# Questions and answers on a nanobody for an OmpA-like domain

## What does this site ask of a binder?

The target is the OmpA-like domain-containing protein from Phyllobacterium brassicacearum, and the binder is a nanobody. The site mixes two kinds of surface. Small alanines form a shallow greasy patch with a tryptophan beside it, while glutamates, arginines, a lysine and a histidine surround them. A binder has to fit the shallow patch closely and also answer charges of both signs.

No binder described here has been made or tested; the structures are computed, and the effects on binding are predictions.

Target sequence: MSLPGDVLFAFDSDAVSKNAEPALEKITRFIASVPAGVVVVEGHTDSVGTQAYNHDLSRRRARSVAAWLTAHGVPEARLTERGKGEGEPVATNETEAGKATNRRVDFIVPK

Starting nanobody: QVQLQESGGGLVQPGGSLRLSCAASGTIVRYSPMGWYRQAPGKERELVASIVSADNIYYAESVEGRFTISRDNVKNTLYLQMNSLKPEDTAMYYCRDLYYKSWGQGTQVTVSS

Computed backbone of the complex, before any changes:
């Protein structure tokens, strides 16, 4: 399950946007419906910028989302976070639409 | 690295009030989500209240209506106003920075009849 980065954050920011809160409330309910185990909060960027910058930004974004979920009652034992920077695209980075799709946070459920 | 120091705990009678403070220092990112947790003897540490922003606050059901969390971002201080205290509120109270995952050392609250 994924949320668009452009919904979650302001441009070039790791602070969770006010406008993101309804979507994150849905994520809280989604995690509650998942069997016991750890859900990975995984940050991703497009290819604009350096790998080092994008890795750090994606890690900070994932951490901010995880902190928001913890603040809303999701147990910390249910969450882990990581950043992947630009290294795992799901669409082309050659178009603006593809870049927008790659700017995301994934919620990876336990098997 | 964020360091947290709680204060304001003590012994109170049932129905009394206390205000806990948590001073944050070190490497601080503005607007970190913060929380108050408590741990009673023989129980697991539980989230009592948290704040993401002035308009985004959570309370555990057991304290809603009695406790108020607030934050002064200029002073980097988190507060917990505790009113209508009950013996079951007796616990060690901990401040936590949810982004940096830092804990304070705790402050004891004892509500004794």

Residues are numbered sequentially along each chain as shown.

## How does the starting design sit on the target?

It is the first current lead, and it uses two of its binding loops, CDR2 and CDR3. In CDR2, Ser50 hydrogen-bonds to the backbone of target Ala71 and packs against that residue. Val52 rests on target Trp68, Asn56 hydrogen-bonds to target Glu21 and His72, and Tyr58 covers target His72 and Gly73.

In CDR3, Leu98 fills the greasy patch of target Ala67, Thr70 and Ala71, while Tyr99 lies on target Arg63 and Ser64. Two salt bridges complete the loop: Arg96 with target Glu76, and Lys101 with target Glu81.

## Step 1: P33I

Assuming the P33I variant were built, would it beat the current lead at binding the target?

Prediction: Probably not; the two would be about even. Pro33, in CDR1, only grazes target Ala67 and Ala71. Ile33 packs on target Ala67 and Trp68, and binder Asp55 gains a salt bridge with target Lys18. The contacts don't explain why these additions bring no predicted gain. The current lead stays as it is.

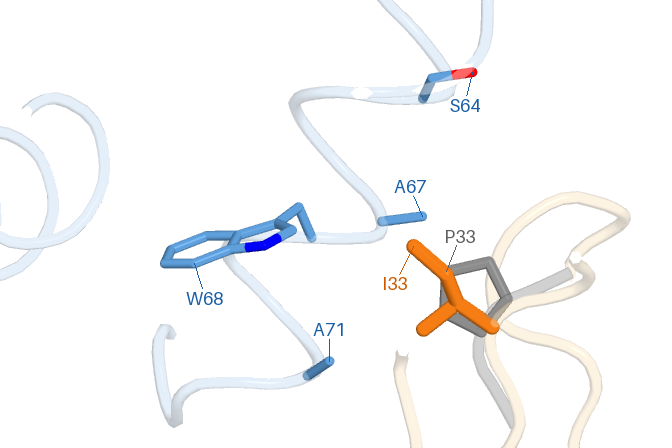
P33I near target Ser64, Ala67, Trp68 and Ala71, with the old side chain in gray, the new one in orange and target residues in blue. Throughout, dashed lines are the polar contacts of just the one model drawn; the text goes by what most predictions agree on, which may be fewer bonds.

## Step 2: Y99R

Does Y99R weaken binding?

Prediction: Yes, by a large margin. Tyr99, in CDR3, packs on target Arg63 and Ser64. With Arg99 the model no longer settles on a trustworthy pose, so no new contacts can be read. A likely reason is charge: the mutation sets a positive side chain where target Arg63 is already positive. Tyr99 stays.

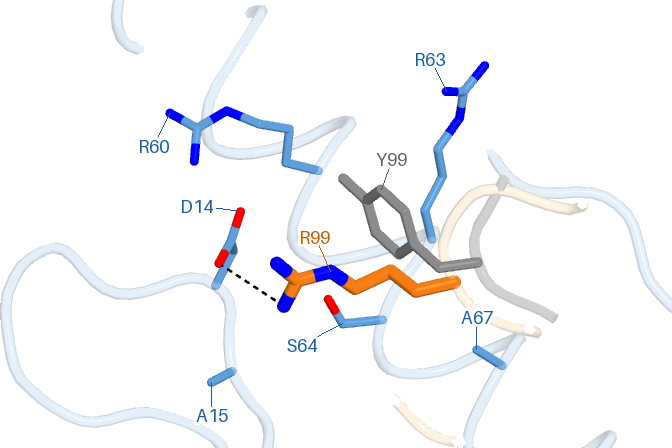
Y99R with target Asp14, Ala15, Arg60, Arg63, Ser64 and Ala67.

## Step 3: P33W

Quick question: does P33W make the binder bind the target better?

Prediction: No, it binds far worse. This is the CDR1 position of step 1, where Pro33 makes only light contact with target Ala67 and Ala71. Trp33 leaves the complex without a reliable predicted pose. Size is the probable problem, since the mid-sized Ile33 is tolerated here and the much larger tryptophan is not. Pro33 stays.

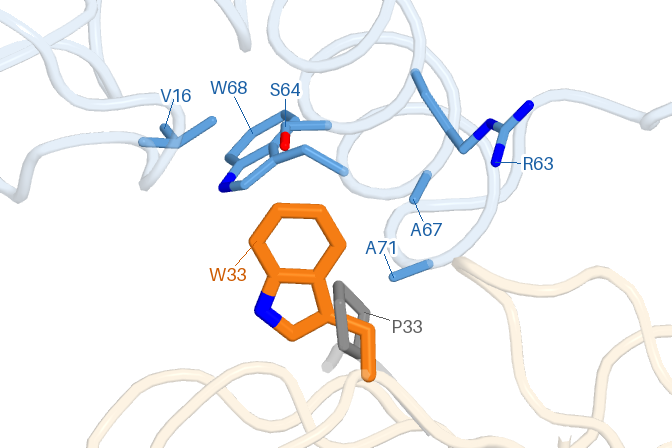
P33W with target Val16, Arg63, Ser64, Ala67, Trp68 and Ala71.

## Step 4: S53T

Hypothetically, would S53T make this binder worse at binding the target or better?

Prediction: Neither; it comes out about the same. Ser53, in CDR2, brushes target Lys18 at most, and Thr53 holds no lasting contact with the target. The mutation adds one small methyl group at a spot that does little, so a flat result is unsurprising. The current lead doesn't change.

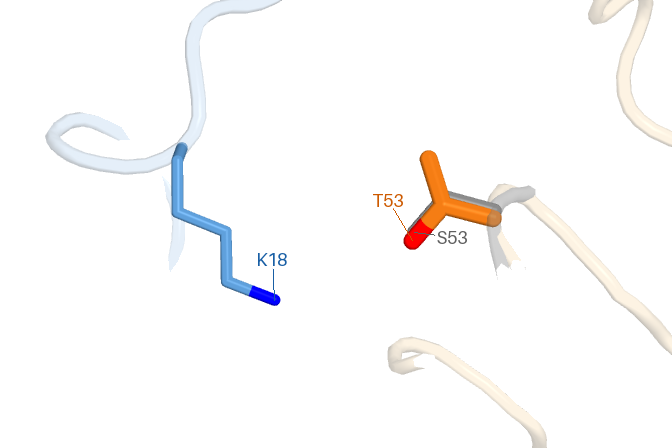
S53T with target Lys18.

## Step 5: K101H

Could K101H weaken the interaction with the target?

Prediction: Yes, it likely weakens it greatly. Lys101, in CDR3, forms a salt bridge with target Glu81. His101 gives no dependable pose. Histidine is shorter than lysine and mostly uncharged at neutral pH, so it is probably a poor substitute opposite a glutamate. Lys101 stays.

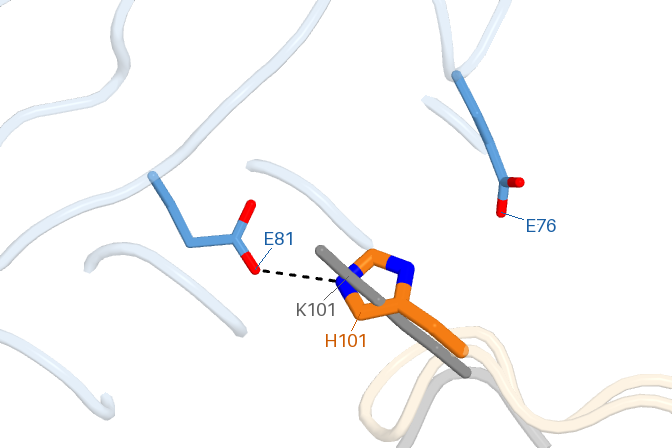
K101H with target Glu76 and Glu81.

## Step 6: R96I

Is the R96I variant an improvement over the current lead for binding the target?

Prediction: No, it's a long step backward. Arg96, in CDR3, pairs with target Glu76 in a salt bridge. Ile96 has no charge to offer, and the predicted pose is lost. The likely cause is that Glu76 is left without its positive partner. Arg96 stays.

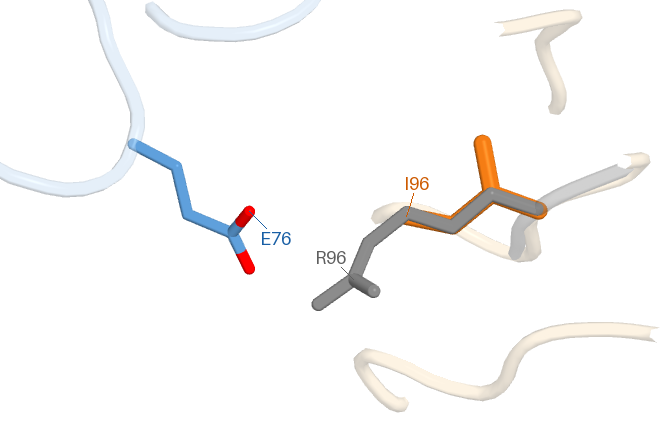
R96I with target Glu76.

## Step 7: K101E

Assuming the K101E variant were built, would it outdo the current lead at binding the target?

Prediction: Probably not; it would fall far short. The mutation reverses the charge at the CDR3 position that holds target Glu81 through a salt bridge. No believable pose remains with Glu101. Two negative side chains would probably repel each other here, and together with K101H this suggests that the positive charge matters. Lys101 stays.

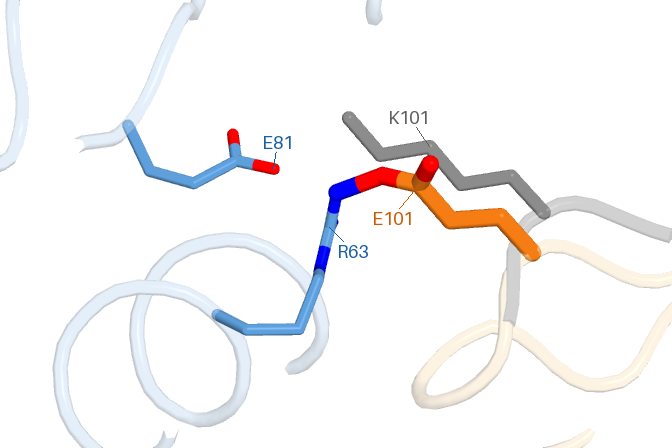
K101E with target Arg63 and Glu81.

## Step 8: R30E

Does R30E weaken binding?

Prediction: No, binding looks about the same. Arg30 is in CDR1 and has no lasting contact with the target, and neither does Glu30. Even a full charge reversal appears to matter little when the side chain isn't at the interface. The current lead keeps Arg30.

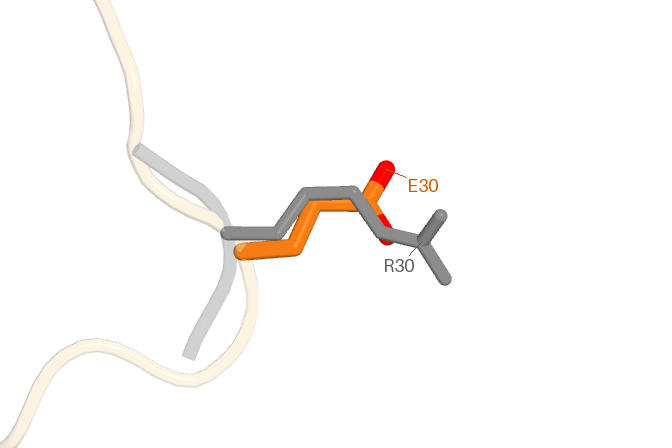
R30E, where no target residue is close enough to be drawn.

## Step 9: N56L

Quick question: does N56L make the nanobody a better binder?

Prediction: No, it binds far worse. Asn56, in CDR2, hydrogen-bonds to target Glu21 and His72. Leu56 can't form side-chain hydrogen bonds, and the model finds no convincing pose for it. Putting a greasy side chain among these polar partners is the probable fault. Asn56 stays.

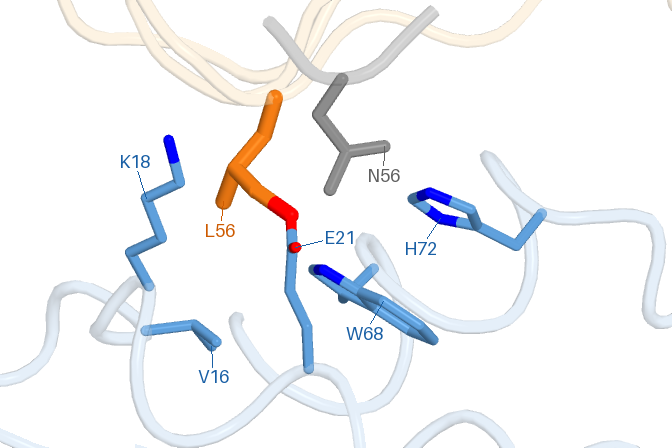
N56L with target Val16, Lys18, Glu21, Trp68 and His72.

## Step 10: L98I

Hypothetically, would L98I make this binder worse at binding the target or better?

Prediction: Better. Leu98, in CDR3, packs on target Ala67, Thr70 and Ala71, and Ile98 covers the same three residues. Around it, binder Leu47 now packs on target Ala71, Tyr99 reaches target Ala67, and Asp55 forms a salt bridge with target Lys18. Leucine and isoleucine are equally greasy but differently shaped, so a better fit on the patch is a reasonable inference. That salt bridge also appeared with P33I, without a gain, so it is a weak explanation.

L98I is carried forward, and the current lead now has Ile98.

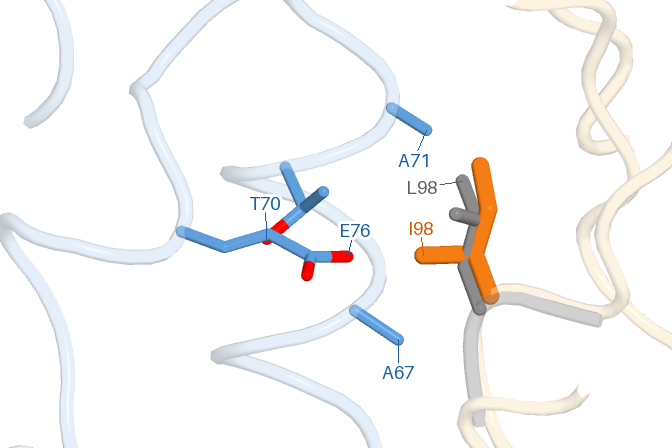
L98I with target Ala67, Thr70, Ala71 and Glu76.

## Step 11: N56D

Could N56D weaken the interaction with the target?

Prediction: Unlikely; it should strengthen it. In the current lead, Asn56 hydrogen-bonds to target Glu21 and His72 and also packs on Glu21. Asp56 hydrogen-bonds to target Trp68 and His72 instead, but its negative charge sits close to that of Glu21. One possible reason for the gain is that histidine can carry positive charge, which would suit an aspartate. The nearness of Glu21 looks like a cost, so this explanation remains tentative.

N56D is carried forward, and the current lead now has both Ile98 and Asp56.

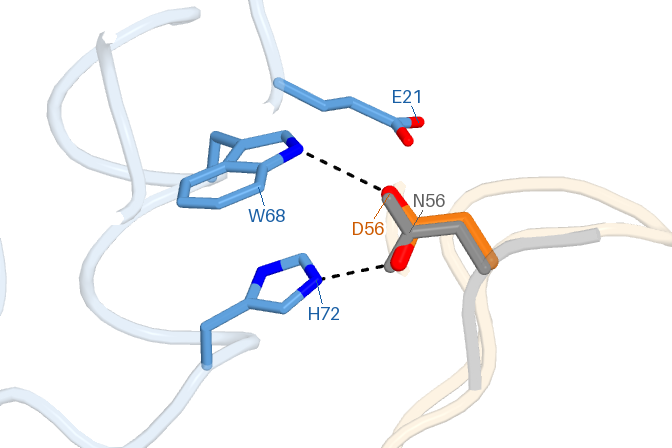
N56D with target Glu21, Trp68 and His72.

## Step 12: Y99M

Is the Y99M variant an improvement over the current lead for binding the target?

Prediction: No, it's a clear step backward. In the current lead, Tyr99 packs on target Arg63, Ser64 and Ala67, and its backbone hydrogen-bonds to Arg63. Met99 packs on the same three residues, but the backbone hydrogen bond is gone. That loss, or the loss of the aromatic ring, may account for the drop. Tyr99 stays.

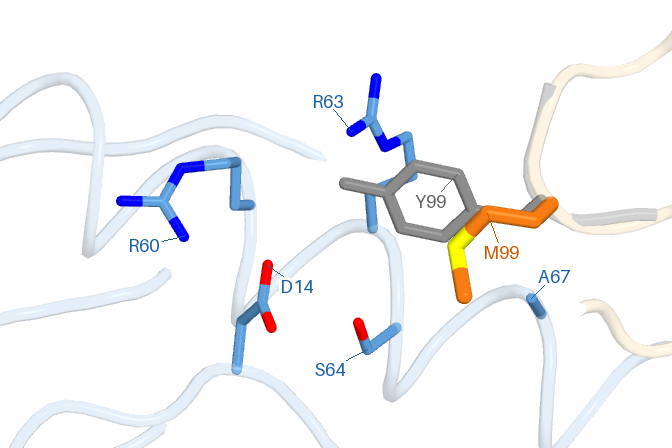
Y99M with target Asp14, Arg60, Arg63, Ser64 and Ala67.

## Step 13: S53A

Assuming the S53A variant were built, would it beat the current lead at binding the target?

Prediction: Probably not; they'd be about even. In the current lead Ser53 has no lasting contact with the target, and Ala53 has none either. Removing a hydroxyl group that isn't in use should cost little. The current lead keeps Ser53.

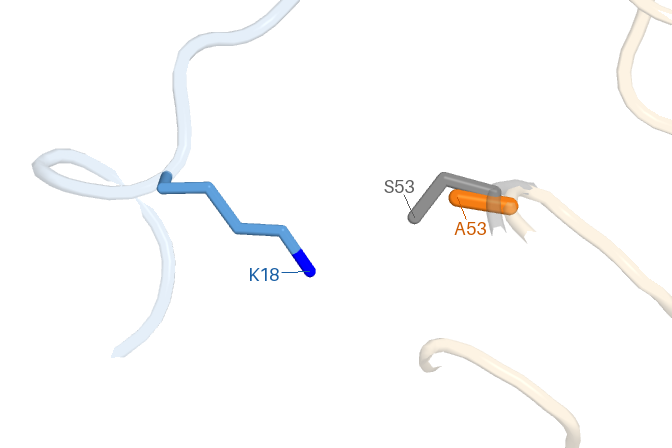
S53A with target Lys18.

## Step 14: Y99H

Does Y99H weaken binding?

Prediction: Yes, it plainly does. His99 keeps the backbone hydrogen bond to target Arg63 and the packing on Arg63 and Ser64, but it loses touch with target Ala67. Histidine is aromatic, though smaller and more polar than tyrosine, so reduced coverage is the likely reason. Tyr99 stays.

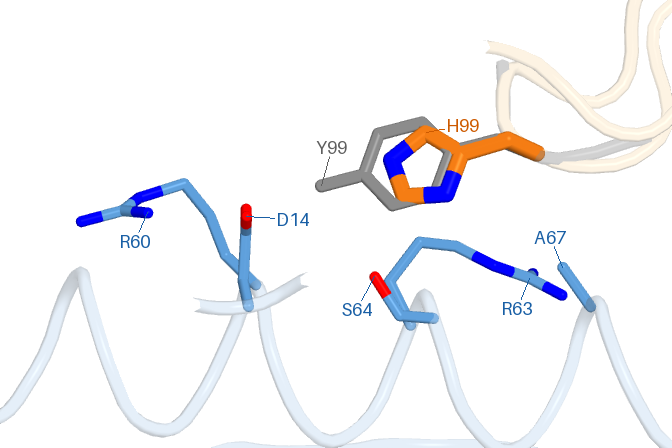
Y99H with target Asp14, Arg60, Arg63, Ser64 and Ala67.

## Step 15: D56I

Quick question: does D56I make the binder bind the target better?

Prediction: No, it binds far worse. Asp56 hydrogen-bonds to target Trp68 and His72, and Ile56 can't replace those bonds with its side chain. It does remove the negative charge near target Glu21, yet the pose is no longer credible. As with N56L, the loss of polar groups is the probable cause. Asp56 stays.

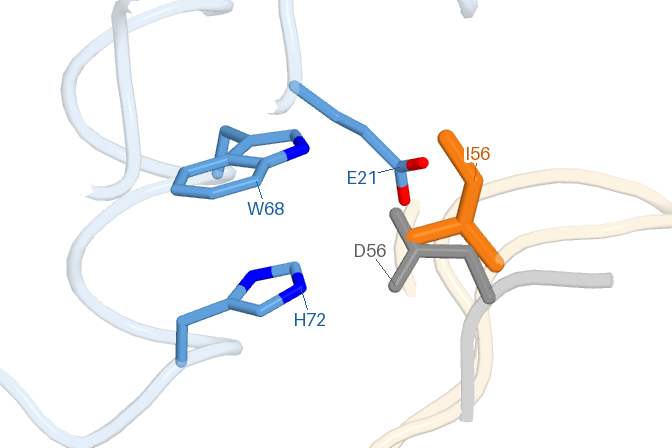
D56I with target Glu21, Trp68 and His72.

## Step 16: Y99N

Hypothetically, would Y99N make this binder worse at binding the target or better?

Prediction: Worse, and by a lot. Where Tyr99 packs firmly on target Arg63, Ser64 and Ala67, Asn99 makes only faint contact with them, and the backbone hydrogen bond to Arg63 disappears. Asparagine is probably too small and too polar to cover this surface. Tyr99 stays.

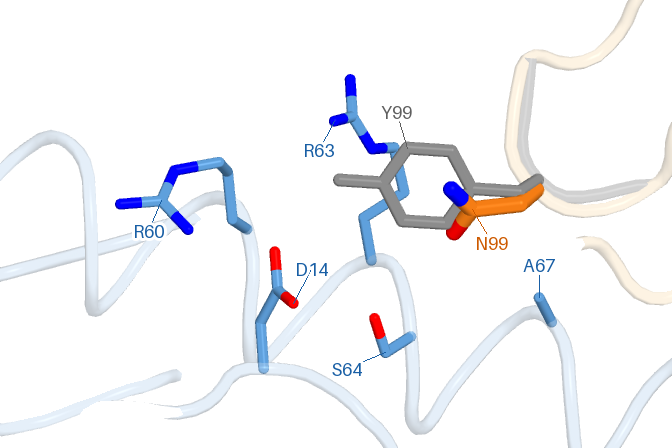
Y99N with target Asp14, Arg60, Arg63, Ser64 and Ala67.

## Step 17: S50Y

Could S50Y weaken the interaction with the target?

Prediction: Yes, it likely weakens it severely. Ser50, in CDR2, packs on target Ala71 and hydrogen-bonds to its backbone. With Tyr50 the model offers no pose to rely on. Tyrosine also carries a hydroxyl group, so its much greater bulk is the likelier problem. Ser50 stays.

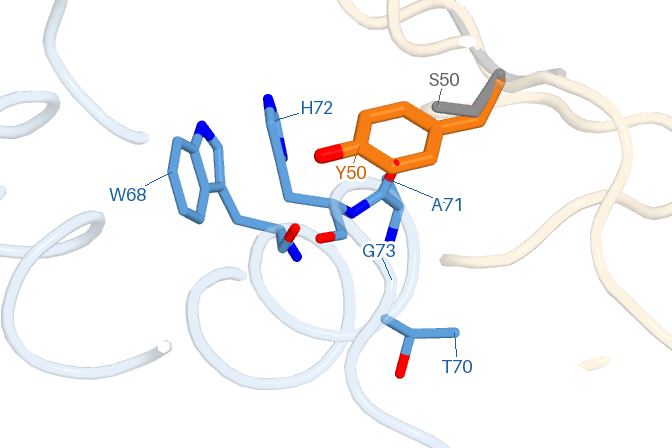
S50Y, laid onto the earlier design's pose, with target Trp68, Thr70, Ala71, His72 and Gly73.

## Which design comes out best?

The best design is the starting nanobody with L98I and N56D. It is predicted to bind far better than the start, and its modelled interface is confident.

Best design: QVQLQESGGGLVQPGGSLRLSCAASGTIVRYSPMGWYRQAPGKERELVASIVSADDIYYAESVEGRFTISRDNVKNTLYLQMNSLKPEDTAMYYCRDIYYKSWGQGTQVTVSS

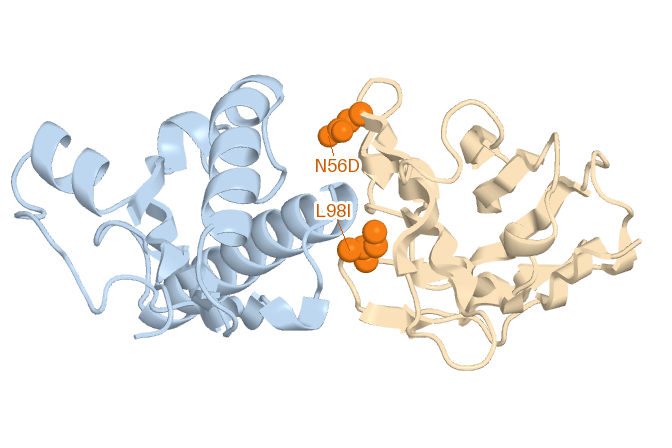
The whole final complex, with the target in pale blue, the binder in pale orange and the side chains that differ from the start as orange spheres.

## What does this target want from a binder?

The predictions favor positive side chains at two CDR3 positions: Arg96 facing target Glu76, and Lys101 facing target Glu81. Every replacement tried at either position is predicted to be far worse.

Position 99 favors tyrosine, which is large and aromatic. Methionine and histidine fall short, while arginine and asparagine fare much worse. Position 98 favors a branched greasy side chain against target Ala67, Thr70 and Ala71, with isoleucine ahead of leucine.

In CDR2, position 56 wants a polar side chain that can hydrogen-bond to target His72. Aspartate is predicted to beat asparagine, and both greasy replacements fail badly. Position 50 favors the small serine beside target Ala71, though tyrosine is the only alternative tried.

Position 33 tolerates isoleucine but not tryptophan. Positions 30 and 53 barely respond to the mutations tried, so they offer little to gain from similar changes.

The things to avoid are bulk near the alanine patch, greasy side chains at position 56, and the loss of positive charge opposite target Glu76 and Glu81. An added contact is no guarantee of a gain either, as P33I shows.